The starting design was a nanobody (VHH) of 126 residues, modelled against a YciI family protein from Actinomycetes, possibly just one domain of it.

Target: MRYLILLKSDGDFGMPPTELFTAIGELGAEAVAAGVFVETGGLAPLDGSTLVTLAGGEITVSSEFEQSPAETVAAYTIYDVESVEEVVAWTERFFEVHRKHWPVWSGKAEIRQIFNGM

Starting nanobody: QVQLVESGGGLVQAGGSLRLSCAASGNIFGLKSMGWYRQTPGSQRELVATIRAAGGKFAGNTNYVDSVKGRFTISGDNAKNTVYLQMSSLKPEDTAVYYCNLKKAEIYMVGPEEYWGQGTQVTVSS

Co-folded model of the target and the binder:
Amino acid sequence: MRYLILLKSDGDFGMPPTELFTAIGELGAEAVAAGVFVETGGLAPLDGSTLVTLAGGEITVSSEFEQSPAETVAAYTIYDVESVEEVVAWTERFFEVHRKHWPVWSGKAEIRQIFNGM
Amino acid sequence: QVQLVESGGGLVQAGGSLRLSCAASGNIFGLKSMGWYRQTPGSQRELVATIRAAGGKFAGNTNYVDSVKGRFTISGDNAKNTVYLQMSSLKPEDTAVYYCNLKKAEIYMVGPEEYWGQGTQVTVSS
């Protein structure tokens, strides 16, 4: 089963510590070795991003967003696992390395199943 | 950080074959692709071949520059995090330094998204 993990930062915490990147990389290598990793990517801030809307038969293009920073997705990861409990366990470990190496950081991970993702 | 080590270059006669290897070590989490570029003195690096990765594995989505299609084959060994460039029917114009390239995604969009090897010389004598 494939799950999409949407990482949301609660605010602007500045530059991540080097030790955090090392720990994330080590955790990611474990996920690859376990055969559960599919893909990850960081996302640009909404500032400088594009919104395309279809409403009332009209298509509009804008750079203006109403989304709060805390609800803005900063990164995504896709896992292919046997259960949602496995994704939760990987996500808990991901937050544990943040707690250890970047204790001022706070955020949330929204975990959504991808249906028919082959 | 990622390190790339190329090997397998050398001198070969026109019509001959070589196999280049590039071993990736370090943190390859977020790996998107690996590939080969080549460069002659006074020119910019030219893409030669790429192989895409999905789930930390080389998935067989390959791309080649037109001048090497049918002669060069890129492949990957997932157990060794290594890519190969099998070069056959080599021509004098294939003479260049061949560079391994690795592209990866990062969650916080900091640090390098692209890594290069030191290069390996391929010389094709006429």

Numbering runs sequentially along each chain rather than by an antibody scheme. All structures and binding effects here were computed, so however plausible, they remain unmeasured predictions.

The nanobody sat across the target's helices and strands. In CDR3, Ile107 lay against target Ala75 and Phe94, while Tyr108 occupied a largely hydrophobic pocket. In CDR1, Phe29 rested on target Gly28, Phe37 and Thr40, and in CDR2, Gly55 formed a backbone hydrogen bond with target Val38. Each variant was built on, and compared with, the best design so far, the incumbent.

## Variant 1: CDR3

Tyr108Trp + Val110Pro raised predicted affinity and became the incumbent. Like tyrosine, Trp108 touched target Leu7 and Trp102 and hydrogen-bonded to His98, but it exchanged Pro16 and Phe21 for Ala74, Phe94 and Trp105. Pro110 lost valine's contact with target Phe21 and only grazed Gly42, Leu43 and Ala44. The larger ring may have filled the pocket better, or proline may have stiffened the loop.

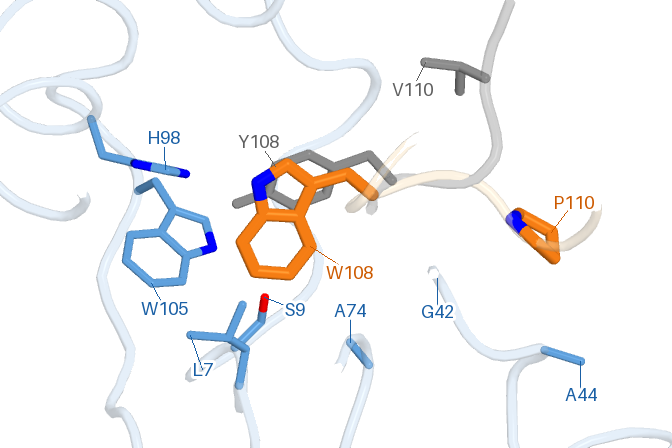
Tyr108Trp + Val110Pro near target Leu7, Ala44, His98 and Trp105, with old side chains gray, new ones orange and target residues blue. Dashes in these pictures mark polar contacts in a single prediction; the text goes by what most predictions agree on, which may be fewer bonds.

## Variant 2: position 108

Trp108Thr was far less likely to bind, by the model, and was discarded. No reliable pose emerged. Threonine is probably too small to span the pocket from target Leu7 to Trp105 or to reach His98.

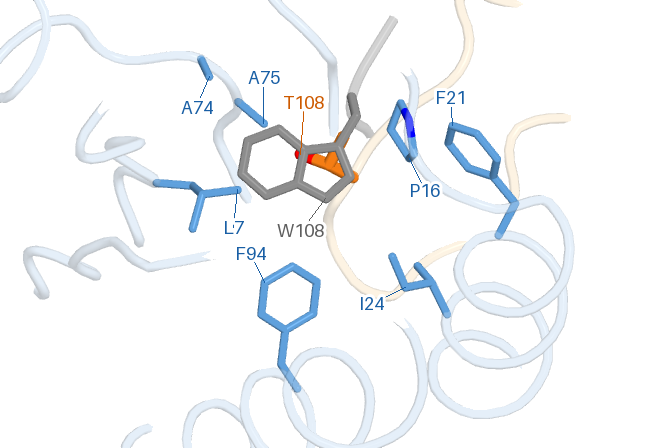
Trp108Thr with target Leu7, Phe21, Ala74 and Phe94.

## Variant 3: position 56

With Gly56Asn the modelled interaction got stronger, and the substitution was kept. Glycine had hardly reached target Val32 and Phe37, whereas asparagine lay against both, plausibly covering exposed hydrophobic surface. Target Val32 also gained binder Phe29 as a partner and lost Lys57.

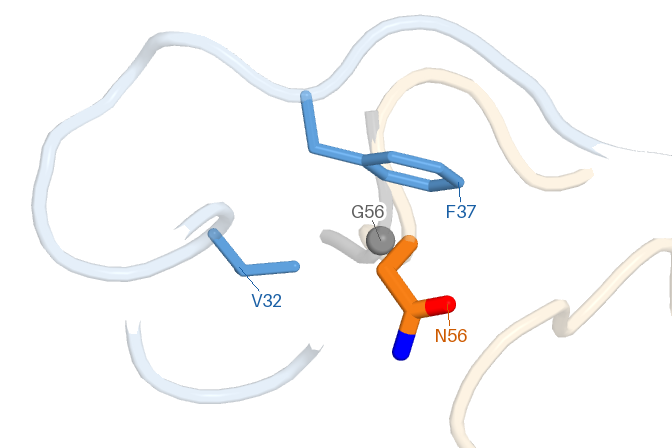
Gly56Asn beside target Val32 and Phe37.

## Variant 4: CDR2

Gly55Arg + Asn56Ser sent predicted affinity sharply down, so the incumbent stayed. The model could not place this variant with confidence. Arginine may have crowded the backbone pairing with target Val38, or the shorter serine may have given up the contacts with Val32 and Phe37.

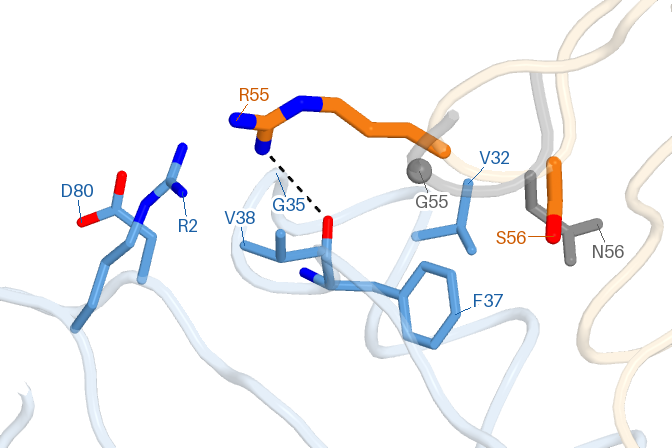
Gly55Arg + Asn56Ser with target Arg2, Val32, Phe37 and Val38.

## Variant 5: position 107

Ile107Pro left predicted affinity about level and was not adopted. Isoleucine had touched target Leu7, Ile24, Ala75 and Phe94; proline retained only Ile24. Gains nearby may have compensated: binder Glu106 formed a backbone hydrogen bond with target Gly42, and Trp108 reached target Pro16.

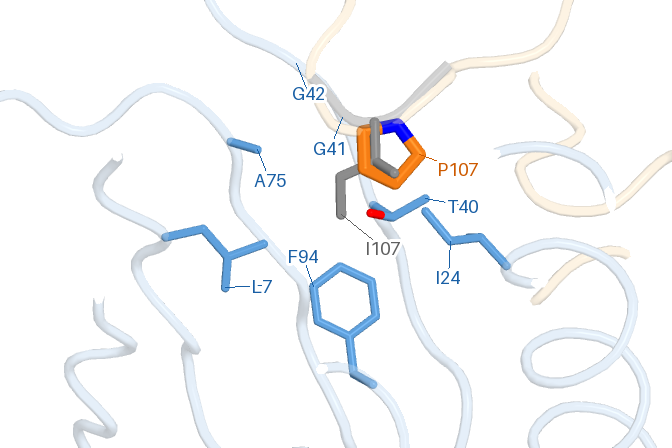
Ile107Pro among target Leu7, Ile24, Gly42, Ala75 and Phe94.

## Variant 6: position 113

Glu113Asp made the modelled interaction much weaker and was rejected. The variant had no dependable pose, although this CDR3 glutamate had made no lasting contact with the target and aspartate keeps its charge. The contacts do not explain the result.

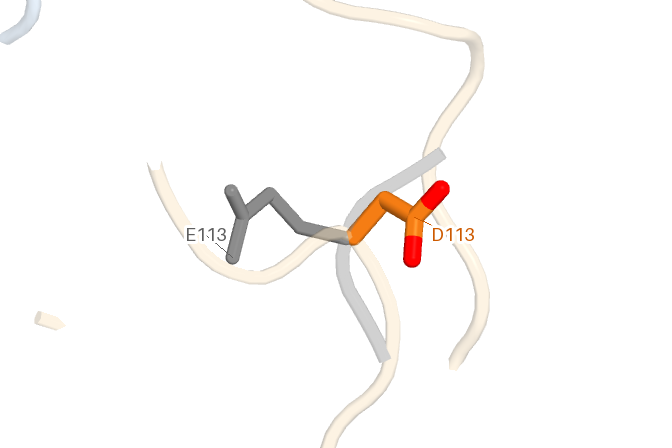
Glu113Asp laid onto the incumbent's pose, with no target residue near enough to draw.

## Variant 7: CDR1

For Asn27Tyr + Lys32Arg, predicted affinity was far lower, and neither substitution was kept. Asn27 had hydrogen-bonded to the backbone of target Phe21, while Lys32 had formed a salt bridge with target Glu39 and a hydrogen bond to the Thr40 backbone. Tyrosine's bulk or arginine's different geometry could have disrupted these bonds, but there was no trustworthy pose to inspect.

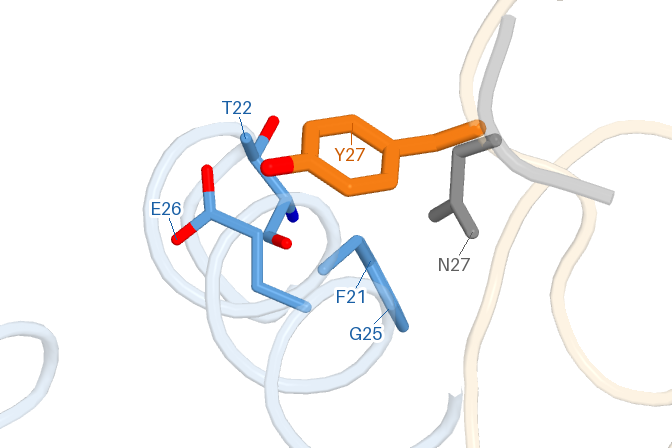
Asn27Tyr laid onto the incumbent's pose, near target Phe21, Thr22, Gly25 and Glu26.

## Variant 8: CDR3

Met109Val + Gly111Pro was about as likely to bind as the incumbent, by the model, and did not replace it. Valine preserved methionine's contact with target Phe21 and added Pro16, while position 111 stayed clear of the target. A smaller hydrophobic side chain apparently sufficed at 109.

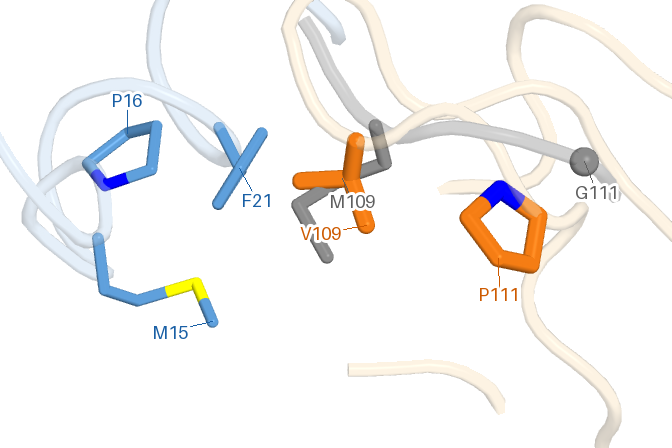
Met109Val + Gly111Pro with target Met15, Pro16 and Phe21.

## Variant 9: CDR1 and CDR3

Predicted affinity fell steeply with Gly30Tyr + Ile107Trp + Gly111Tyr, which was dropped. Its placement was uncertain. Gly30 had skimmed target Thr40, Ile107 had nestled among target Leu7, Ile24, Ala75 and Phe94, and Gly111 had lacked a steady partner. Three added aromatic side chains may have crowded the interface or distorted the loops, though none can be singled out.

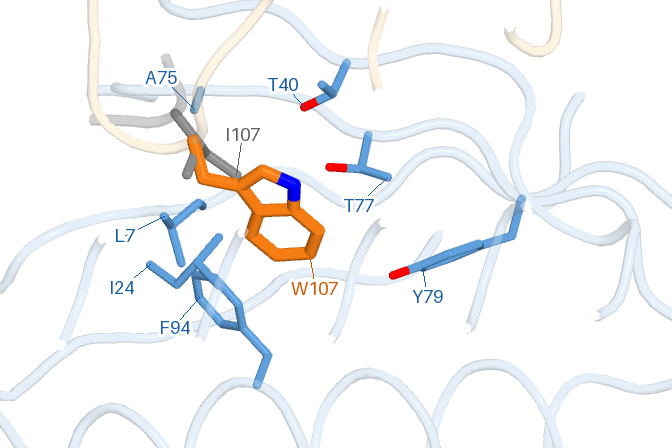
Ile107Trp among target Leu7, Ile24, Thr40, Ala75 and Phe94.

## Variant 10: CDR1 and CDR3

Lys32Leu + Trp108Tyr + Pro110Leu greatly weakened the modelled interaction, and the incumbent remained. No convincing pose was found. Leucine at 32 cannot form the salt bridge with target Glu39, tyrosine offers the pocket less surface than tryptophan, and leucine at 110 frees a backbone that had lain lightly along target Gly42 to Pro45. Since Tyr108 had bound in the starting model, it was probably not the sole cause.

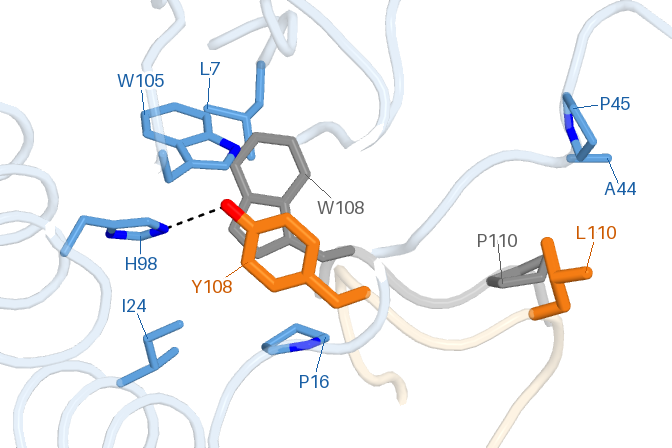
Trp108Tyr + Pro110Leu with target Leu7, Ala44, Pro45, His98 and Trp105.

## Variant 11: CDR2 and CDR3

Ala54Ile + Glu106Met + Gly111Glu had higher predicted affinity, and all three were carried forward. The contacts scarcely changed: position 54 still brushed target Val38, 106 still lay on target Phe21, and 111 still had no steady partner. Nonpolar methionine should suit an aromatic ring better than charged glutamate does, but its share of the gain was not isolated.

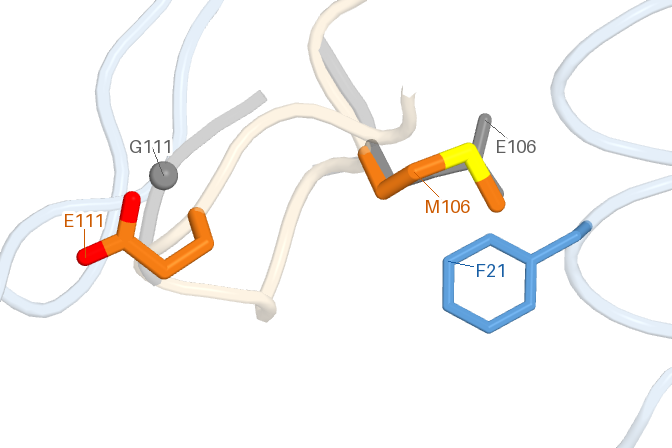
Glu106Met + Gly111Glu with target Phe21.

## Variant 12: position 27

Asn27Met lowered predicted affinity and was set aside. In this incumbent, asparagine only lightly touched target Phe21, Thr22 and Gly25; methionine pressed against Gly25 and Glu26. Closer contact brought no benefit, perhaps because this helix surface suits a small polar group that can hydrogen-bond to its backbone.

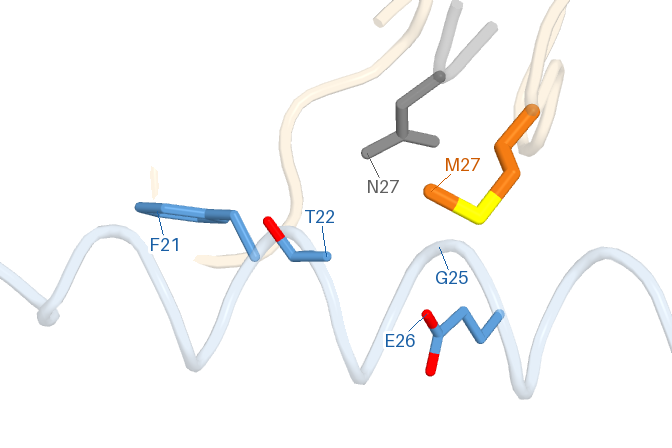
Asn27Met beside target Phe21, Thr22, Gly25 and Glu26.

## Variant 13: position 107

Ile107Pro, tried on the updated incumbent, was more likely to bind, by the model, and was adopted. Proline gave up target Leu7 and Ala75, but this time kept Phe94 as well as Ile24 and added Thr40. Binder Met106 gained target Ile24 and a backbone hydrogen bond with Gly42, and Trp108 traded target Trp102 for Phe21. Binder Phe29 and Ala105 lost target Ile24 and Thr40, respectively.

The same substitution had been neutral before positions 54, 106 and 111 changed. Proline may have set the loop in a shape that methionine at 106 could exploit better than glutamate.

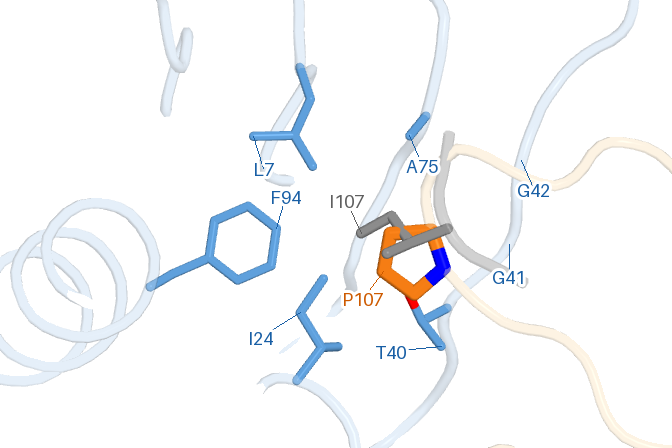
Ile107Pro with target Ile24, Thr40, Gly42 and Phe94.

## Variant 14: position 55

With Gly55Phe, predicted affinity fell, so glycine stayed. The backbone hydrogen bond with target Val38 survived and phenylalanine added contacts with Arg2 and Val38, but binder Asn27 lost target Gly25. Bulk here may have shifted the nanobody at CDR1's expense.

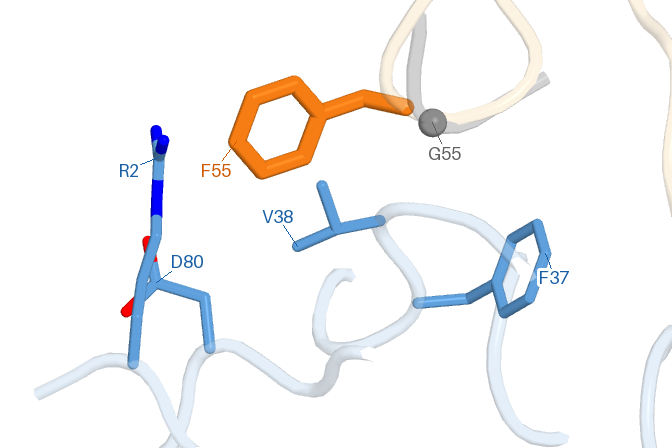
Gly55Phe near target Arg2, Phe37, Val38 and Asp80.

## Variant 15: position 107

Pro107Leu weakened the modelled interaction and was not kept. Leucine held target Thr40 and Phe94 and reached Leu7 and Ala75, but lost Ile24. Binder Ala105 regained target Thr40, and Trp108 exchanged target Phe21 for Phe94 and His98. Meanwhile binder Met106 lost both target Ile24 and its backbone bond to Gly42, suggesting that proline's value lay in positioning its neighbours.

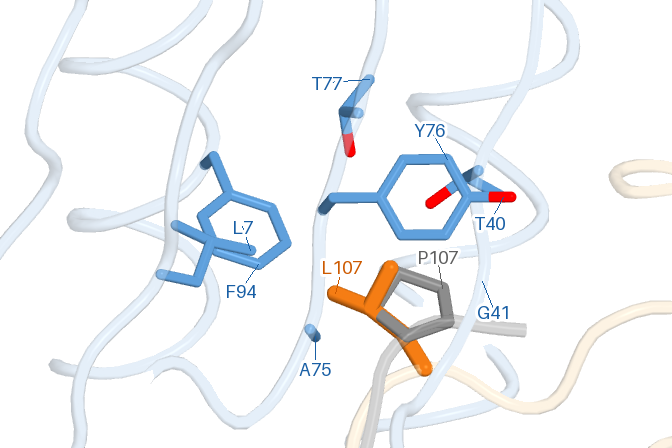
Pro107Leu among target Leu7, Thr40, Ala75 and Phe94.

## The overall best design

Variant 13 was the best, with a confidently modelled interface and far higher predicted affinity than the start. It carried Ala54Ile + Gly56Asn + Glu106Met + Ile107Pro + Tyr108Trp + Val110Pro + Gly111Glu.

Final nanobody: QVQLVESGGGLVQAGGSLRLSCAASGNIFGLKSMGWYRQTPGSQRELVATIRAIGNKFAGNTNYVDSVKGRFTISGDNAKNTVYLQMSSLKPEDTAVYYCNLKKAMPWMPEPEEYWGQGTQVTVSS

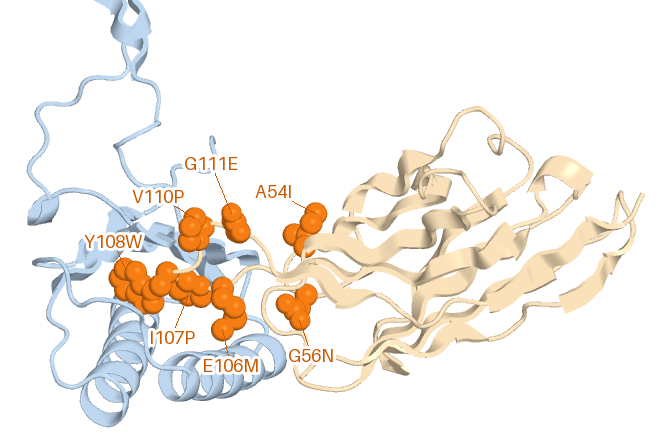
The final complex, with the target pale blue, the binder pale orange and side chains that differ from the start as orange spheres.

The predictions favored a hydrophobic CDR3 built around a large aromatic residue at 108, with tryptophan filling the pocket of target Leu7, Pro16, Phe21, Ala74, Ala75 and Trp105 and hydrogen-bonding to His98. Beside it they favored proline at 107 in combination with Met106. In the best model, Met106 and Met109 covered target Phe21 and formed backbone bonds with Gly42, while Pro110 rested on target Leu43 and Ala44.

Outside CDR3, the favored arrangement had a small polar residue at 27 against the target helix, Phe29 on target Phe37 and Thr40, and Lys32 paired with target Glu39. Glycine at 55 paired with the backbone of target Val38, and asparagine at 56 covered target Val32 and Phe37. The predictions argued against a small residue at 108, bulk at 27 or 55, leucine in place of Pro107 and, for unexplained reasons, aspartate at 113. Replacing Lys32 and putting tryptophan at 107 also looked risky, though both were tested only alongside other substitutions.